# Nanobody mutations at a helix and loop surface of an anti-sigma factor antagonist

The nanobody covered a patch on a bacterial anti-sigma factor antagonist where a helical stretch, acidic at one end and largely nonpolar further along, lay beside loops presenting an arginine, a phenylalanine and a valine. All structures and outcomes described here were computed, and none was measured in an experiment.

Target sequence: MELSEKKAGKVTVLTLDGRLDASSATDFKDTIKRLIGNNEKFLVIDMKDVTFVDSTGLGGLISCLRNINKANGEIKISSLRDDVRAIFELTRLHSLFEIFHDEQTAVAHFED

Starting nanobody: EVQLVESGGGLVQAGGSLRLSCVASGITLEGRILAWYRQPPGNERDWVATIHQEGTAYADSVKGRFTVSRDNAKNTLYLQMNSLEPEDTATYYCWDQARQIWGQGTLVTVSS

Computed backbone of the complex, before any changes:
């Protein structure tokens, strides 16, 4: 899985490309820890290029939510592909995260 | 060895119905996230429907016309397709999320 970062005001957009699974969960969690350590705690996780998720990857995402919340930040998710969104809904993760159709909308909701 | 085998495809007139079956061997389907995908001729594979435990989700294009179900005693995943349209013409594949396993596919042709 490839990770890329950009800034949109106070928000850091982290774009995931590939698989969010056991092979990538550690790198993803380490990236979030680094961002928190740099006081970058308002995050959009853009998942437009995420093609696969498993229970370990989703567990990693939940762990990051908890760590960001402890740091008084926020995580929002954007651009889920329909099949990945179905997995979020069927595993009830849609009740834990604010999910947006696109990155721009997710970033805008931090300004409100 | 782990296998998924689709069957039930064929030629059907628009407005007709078909039921596809996916029989699993080497794994038990109960409790798994399972899906149907389809590949129209000359196109990419599109998500159709997903089932996990008692929950189901559908692509907008098939919602209300297709029903995914599972018979745990027969270790079989089903796709009931009603009100078929020529745009539903595709090779249909069943998929197991945990192992990332695809079946060989079953061709559905819908004539006008």
């Amino acid at each position: 899985m490839e990770l890329s970062e950009k800034k949109a005001g106070k928000v850091t957009v982290l774009t995931l490309d590939g698989r969010l699974d056991a092979s990538s969960a550690t790198d993803f969690k380490d990236t979030i820890k680094r961002l928190i350590g740099n006081n970058e705690k308002f995050l959009v996780i853009d998942m437009k290029d995420v093609t696969f998720v498993d229970s370990t990857g989703l567990g990693g995402l939940i762990s990051c939510l908890r760590n960001i919340n402890k740091a008084n930040g926020e995580i929002k998710i954007s651009s889920l592909r329909d099949d990945v969104r179905a997995i979020f809904e069927l595993t009830r993760l849609h009740s834990l995260f604010e999910i947006f159709h696109d990155e721009q909308t997710a970033v805008a909701h931090f300004e409100d | 060895e782990v296998q998924l085998v689709e069957s039930g495809g064929g030629l059907v007139q628009a407005g007709g119905s078909l039921r596809l079956s996916c029989v699993a061997s080497g794994i038990t389907l109960e409790g798994r996230i399972l899906a149907w995908y389809r590949q129209p001729p000359g196109n990419e594979r599109d998500w159709v429907a997903t089932i996990h435990q008692e929950g189901t989700a559908y692509a907008d294009s098939v919602k209300g016309r297709f029903t995914v179900s599972r018979d745990n005693a027969k270790n079989t995943l089903y796709l009931q397709m009603n009100s078929l349209e020529p745009e539903d013409t595709a090779t249909y594949y069943c998929w197991d999320q945990a192992r990332q396993i695809w079946g060989q596919g079953t061709l559905v042709t819908v004539s006008s």

Residues are numbered sequentially along each chain, not by an antibody scheme. In the starting design, the binder's framework met the acidic end of the helix: Tyr37 hydrogen-bonded to target Asp83, and Trp47 rested against Asp82, Asp83 and Ala86. Ile33 in CDR1 touched target Ile87, while CDR2 covered Ala86 and Leu90. Trp95, Gln97 and Gln100 in CDR3 gathered around target Phe52. Every mutation was made in the binder, on the running best, which was initially this design.

## Trial 1: Thr50Gly and Gln97Phe

Thr50 in CDR2 lay against target Leu90, and Gln97 touched target Phe52 and hydrogen-bonded to the backbone of Val53. In comparison to the running best, the binder carrying Thr50Gly and Gln97Phe showed a large loss of predicted affinity.

The variant could not be placed reliably on the target, so its contacts were unknown. Glycine offers no side chain to Leu90 and the phenylalanine ring has no hydrogen-bonding group, so either mutation could have been responsible.

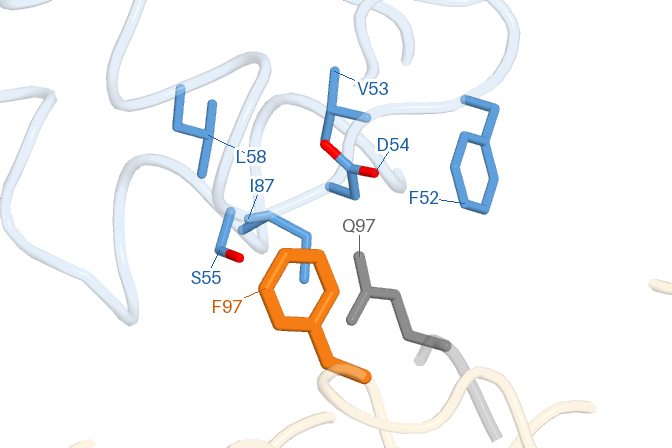
Gln97Phe is shown near target Phe52, Val53 and Ile87, with the old side chain in gray, the new one in orange and target residues in blue. Each close-up shows one of several predicted models, with close polar atoms joined by dashes; some don't hold up in repeat predictions, and the text doesn't count them.

## Trial 2: His52Arg and Gln97Tyr

His52 in CDR2 contacted target Leu90, while Gln97 linked CDR3 to target Phe52 and Val53. Together, His52Arg and Gln97Tyr had this effect: they sharply lowered predicted affinity.

No dependable binding geometry emerged. Arginine would bring a charge to a nonpolar contact, and tyrosine carries its polar group farther out than glutamine does, perhaps too far for the Val53 backbone. The two effects could not be separated.

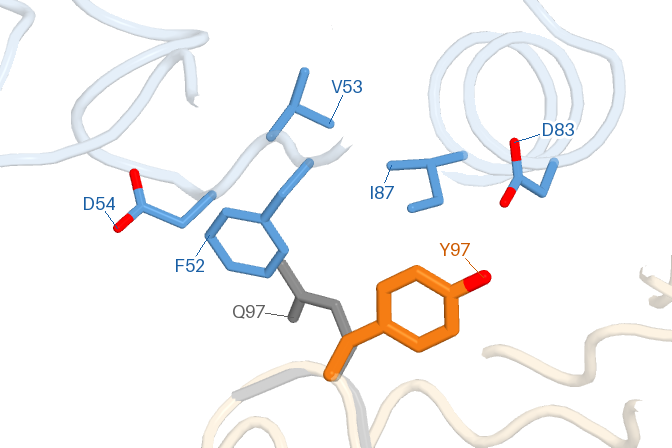
Gln97Tyr is shown near target Phe52, Val53 and Ile87, with the variant laid onto the earlier design's pose.

## Trial 3: Thr50Asp

This trial changed only Thr50, the small, uncharged residue lying against target Leu90. Thr50Asp was predicted to weaken binding greatly.

The position of the binder became uncertain. Aspartate probably paid a penalty for losing water beside a leucine, and the acidic end of the target helix may also have repelled it.

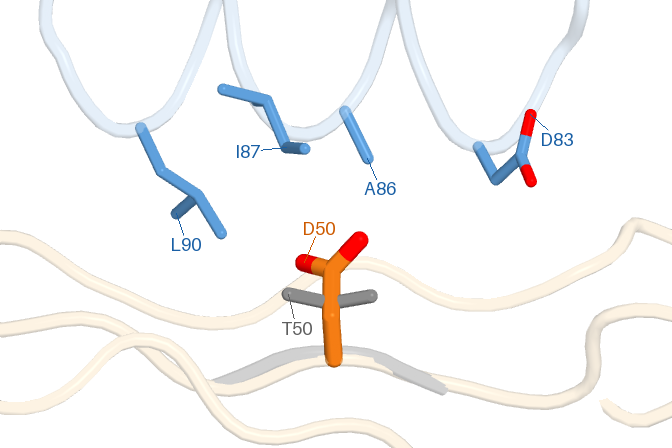
Thr50Asp is shown near target Asp83, Ala86, Ile87 and Leu90, with the variant laid onto the earlier design's pose.

## Trial 4: Gln100Ile

Gln100 hydrogen-bonded to target Arg19 and leaned against Phe52. Relative to the running best, Gln100Ile markedly weakened the modelled association with the target.

The complex was too uncertain for contacts to be assigned. Isoleucine could in principle suit an aromatic neighbor, but its side chain cannot accept a hydrogen bond, which suggested that the polar link to Arg19 mattered.

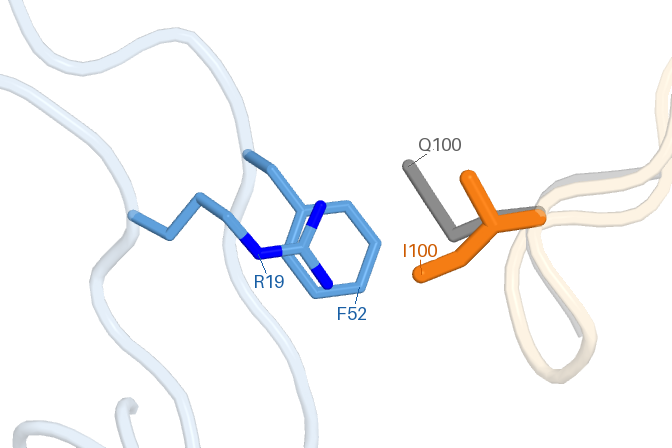
Gln100Ile is shown beside target Arg19 and Phe52, with the variant laid onto the earlier design's pose.

## Trial 5: Gln97Leu

Gln97, which touched target Phe52 and bonded to the Val53 backbone, was here replaced on its own. The binder carrying Gln97Leu showed much lower predicted affinity than the running best.

It adopted no trustworthy pose. Leucine is close to glutamine in size but wholly nonpolar, so loss of the backbone hydrogen bond was a likelier cause than excess bulk.

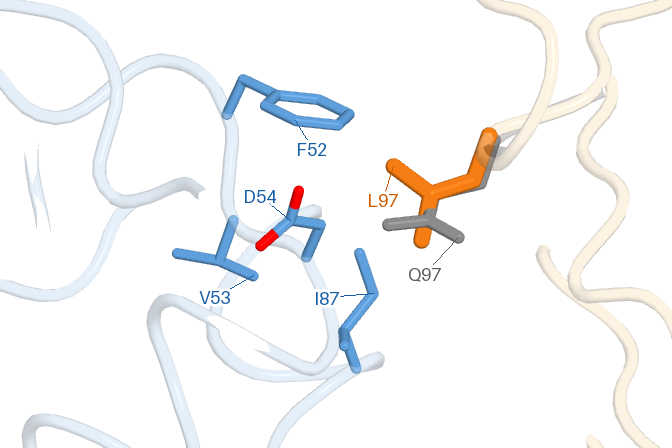
Gln97Leu is shown near target Phe52, Val53 and Ile87, with the variant laid onto the earlier design's pose.

## Trial 6: Ile51Ala and Gln97Leu

Ile51 in CDR2 only grazed target Leu90, whereas Gln97 engaged both Phe52 and Val53 of the target. The effect of combining Ile51Ala with Gln97Leu was a steep fall in predicted affinity.

The binding mode was again unresolved. Because Gln97Leu alone had produced a large loss, the trial showed only that Ile51Ala did not rescue it.

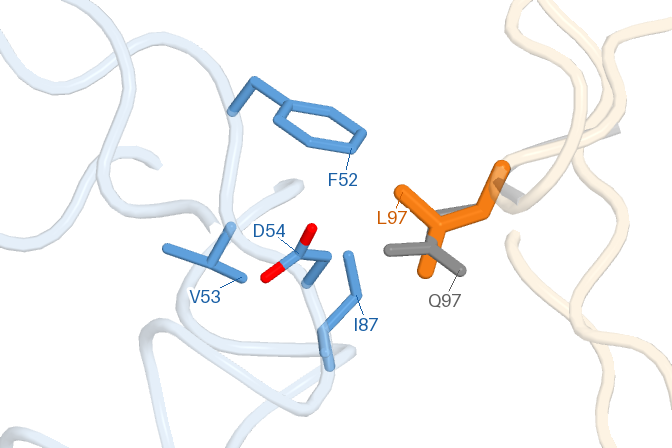
Gln97Leu is shown near target Phe52, Val53 and Ile87, with the double variant laid onto the earlier design's pose.

## Trial 7: His52Phe and Gln100Glu

His52 rested on target Leu90, and Gln100 contacted target Arg19 and Phe52. His52Phe and Gln100Glu together were predicted to weaken binding severely.

No reliable complex was obtained, so contacts could not explain the result. One mutation removed the polarity of a ring and the other added a charge, and this trial could not apportion the loss. The starting design remained the running best.

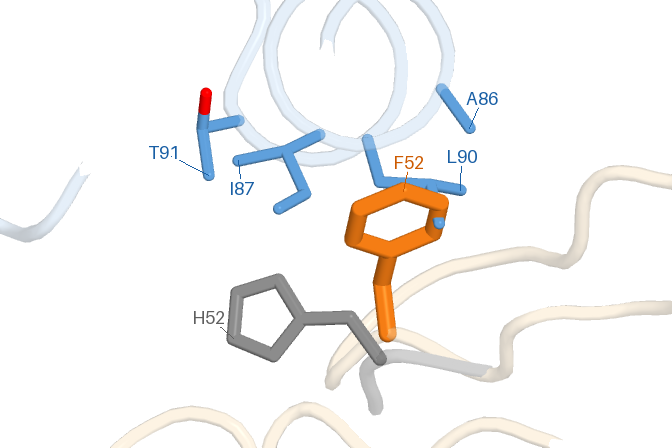
His52Phe is shown near target Ala86, Ile87, Leu90 and Thr91, with the variant laid onto the earlier design's pose.

## Trial 8: Gln100Glu

Gln100, the hydrogen-bonding partner of target Arg19 and a neighbor of Phe52, was changed alone. Relative to the running best, Gln100Glu strengthened the predicted association with the target.

Glu100 formed a salt bridge with Arg19 and stayed against Phe52, although binder Gln97 lost its own contact with that ring. Glutamate has nearly the shape of glutamine, so it probably added charge attraction without needing more room. The result also cast suspicion on His52Phe, or on the combination, in trial 7. Gln100Glu was carried forward.

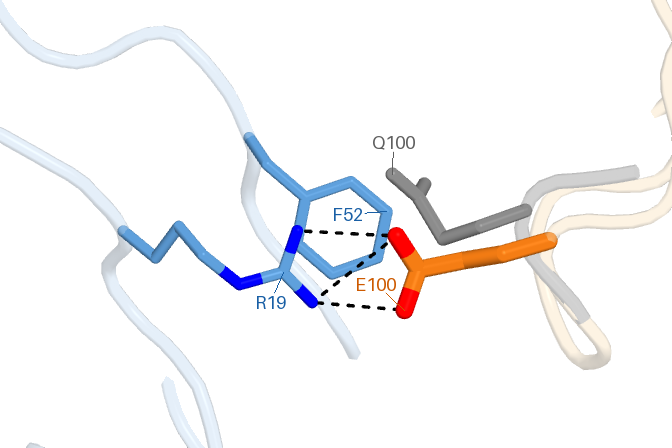
Gln100Glu is shown beside target Arg19 and Phe52.

## Trial 9: Glu30Ser and Gln53Gly

Neither Glu30 in CDR1 nor Gln53 in CDR2 made a persistent contact with the target. In comparison to the running best, the binder carrying Glu30Ser and Gln53Gly showed a gain in predicted affinity.

The new residues also stayed clear of the target, so contacts did not explain the gain. An indirect effect on loop shape or overall charge was possible, but neither mutation could be credited individually. Both were carried forward.

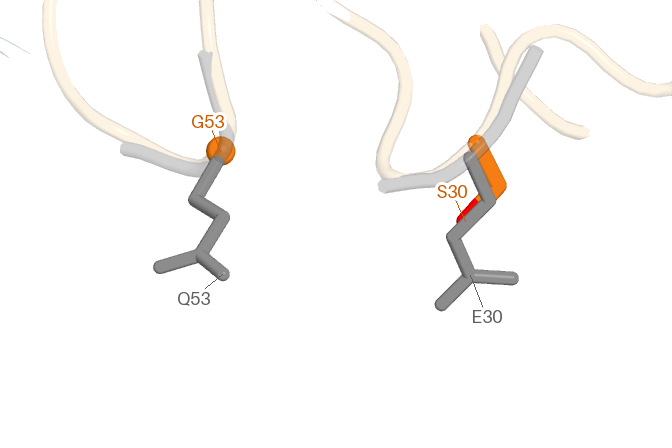
Glu30Ser and Gln53Gly are shown with no target residue close enough to be drawn.

## Trial 10: Gln97His

In the running best, Gln97 held only its hydrogen bond to the backbone of target Val53. The effect of Gln97His on this binder was to raise its predicted affinity.

His97 kept that bond and also nestled against target Phe52 and Ile87, while binder Trp95 lost contact with Phe52. Histidine apparently combined a flat ring for nonpolar neighbors with a suitably placed polar nitrogen. Leucine and phenylalanine lack such an atom, and the tyrosine hydroxyl lies farther out, although the two aromatics had been tried only alongside other mutations. Gln97His was carried forward.

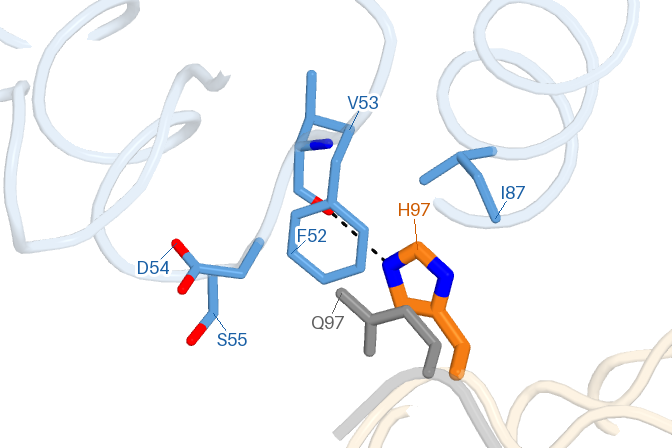
Gln97His is shown near target Phe52, Val53 and Ile87.

## Trial 11: Ala57Val

Ala57 in CDR2 sat against target Ala86. Ala57Val had essentially no effect on predicted binding.

Val57 kept that contact and reached target Glu89 and Leu90 as well. The position evidently had room for a branched side chain, but the wider contact brought no clear benefit, and alanine was retained.

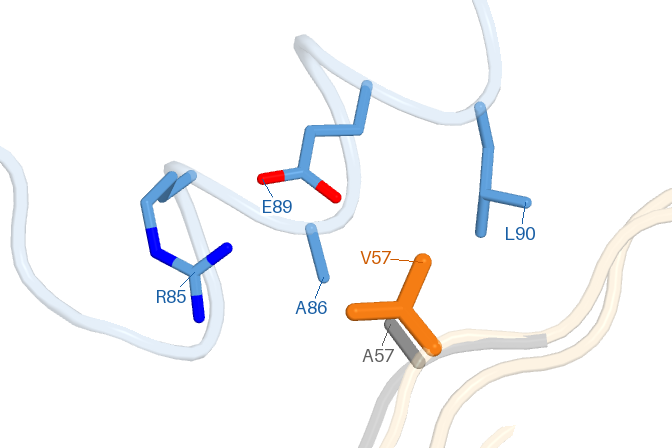
Ala57Val is shown near target Ala86, Glu89 and Leu90.

## Trial 12: Glu100Arg

Glu100 formed the salt bridge with target Arg19 and touched Phe52. Relative to the running best, Glu100Arg weakened the modelled association with the target.

Arg100 still lay against Phe52, and binder Trp95 regained contact with that ring, but two positive charges now stood close together. Replacing attraction to Arg19 with repulsion was the likely cause, consistent with glutamate having outperformed neutral glutamine. Glu100 was kept.

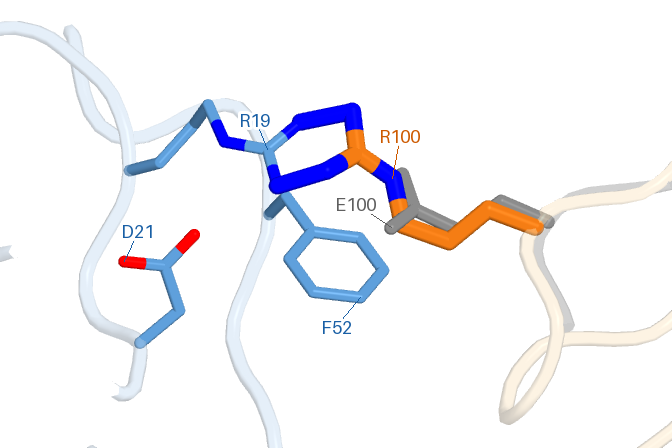
Glu100Arg is shown near target Arg19, Asp21 and Phe52.

## Trial 13: Ile33Thr and Gly55Ile

Ile33 rested against target Ile87, and Gly55 in CDR2 only brushed Leu90. In comparison to the running best, the binder carrying Ile33Thr and Gly55Ile showed a large loss of predicted affinity.

Thr33 hardly reached Ile87, and binder His97 lost contact with it too, whereas Ile55 settled against Leu90. Uncovering the nonpolar Ile87 may have been costly, or replacing a flexible glycine may have strained CDR2. Neither mutation was tested alone, and neither was kept.

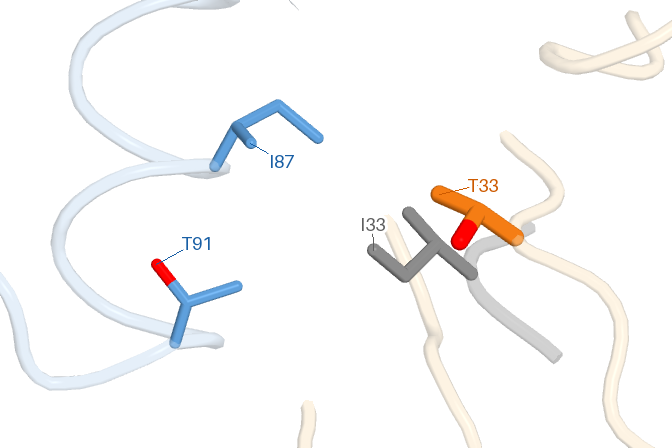
Ile33Thr is shown near target Ile87 and Thr91.

## Trial 14: His52Phe

His52, which lay on target Leu90, was now the only residue changed. The effect of His52Phe was to lower predicted affinity.

Phe52 of the binder kept the Leu90 contact and added one with target Thr91, so the contacts did not account for the loss. The smaller, more polar histidine may have suited this site better, in agreement with trial 7, and it was retained.

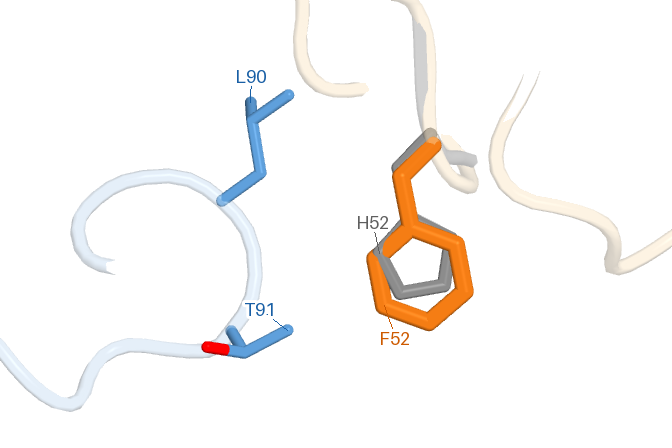
His52Phe is shown beside target Leu90 and Thr91.

## Trial 15: Ile51Ala and Ala57Thr

Ile51 made marginal contact with target Leu90, and Ala57 touched Ala86. Ile51Ala and Ala57Thr together were predicted to weaken binding.

Ala51 remained marginal, while Thr57 touched target Ala86 and Leu90 and hydrogen-bonded to Glu89. These added contacts left the decline unexplained. Since the similarly shaped valine had been tolerated at position 57, Ile51Ala may have removed internal support for CDR2, but a cost from threonine could not be excluded. The pair was not carried forward.

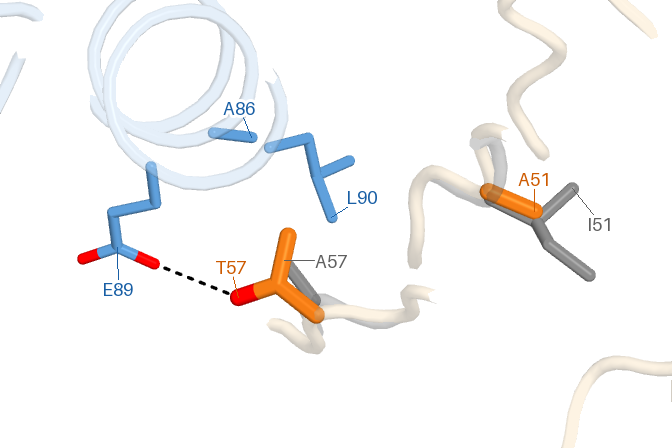
Ala57Thr and Ile51Ala are shown near target Ala86, Glu89 and Leu90.

## Trial 16: Thr56Ala

Thr56 in CDR2 only skimmed target Leu90. Relative to the running best, Thr56Ala did not appreciably alter the predicted association with the target.

Ala56 was equally peripheral, which suggested that the threonine hydroxyl and methyl groups contributed little. The running best was unchanged.

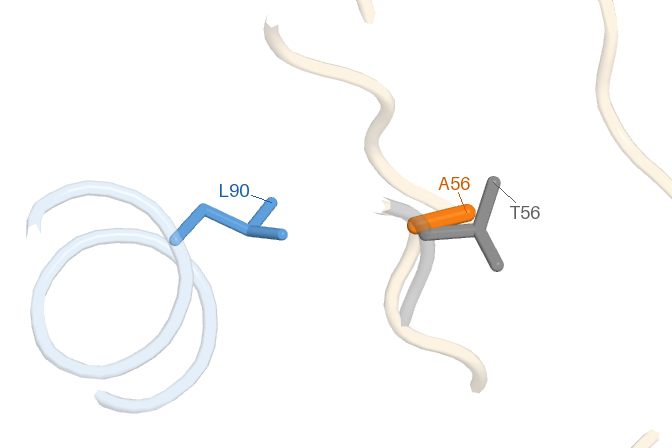
Thr56Ala is shown near target Leu90.

## The overall best design

The best design was the one from trial 10, carrying Glu30Ser, Gln53Gly, Gln97His and Gln100Glu. Its predicted binding was far better than that of the start, and its interface was modelled with confidence.

Final nanobody: EVQLVESGGGLVQAGGSLRLSCVASGITLSGRILAWYRQPPGNERDWVATIHGEGTAYADSVKGRFTVSRDNAKNTLYLQMNSLEPEDTATYYCWDHAREIWGQGTLVTVSS

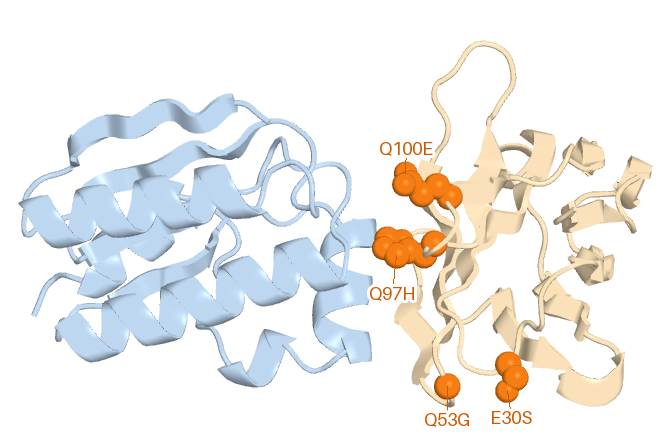
The whole final complex is shown with the target in pale blue, the binder in pale orange and the side chains that differ from the start as orange spheres.

## What the predictions favored at this target

Against the target loops, the predictions favored an acidic side chain at binder position 100, paired with target Arg19 and resting on Phe52. At position 97 they favored histidine, which bonded to the Val53 backbone while touching Phe52 and Ile87. Isoleucine or arginine at 100 and leucine at 97 were substitutions to avoid, and phenylalanine and tyrosine at 97 appeared only in variants that fared poorly.

Along the helix, the favored binder kept nonpolar Ile33 on target Ile87, with uncharged Thr50 and His52 on Leu90. Aspartate at 50 and phenylalanine at 52 were disfavored. Framework Tyr37 and Trp47 covered the acidic end but were never varied. Binder positions 56 and 57 tolerated alanine and valine, respectively, and Ser30 with Gly53 helped as a pair without a steady target contact. Overall, the predictions favored matching the target's charge and hydrogen-bonding groups over simply enlarging the contact surface.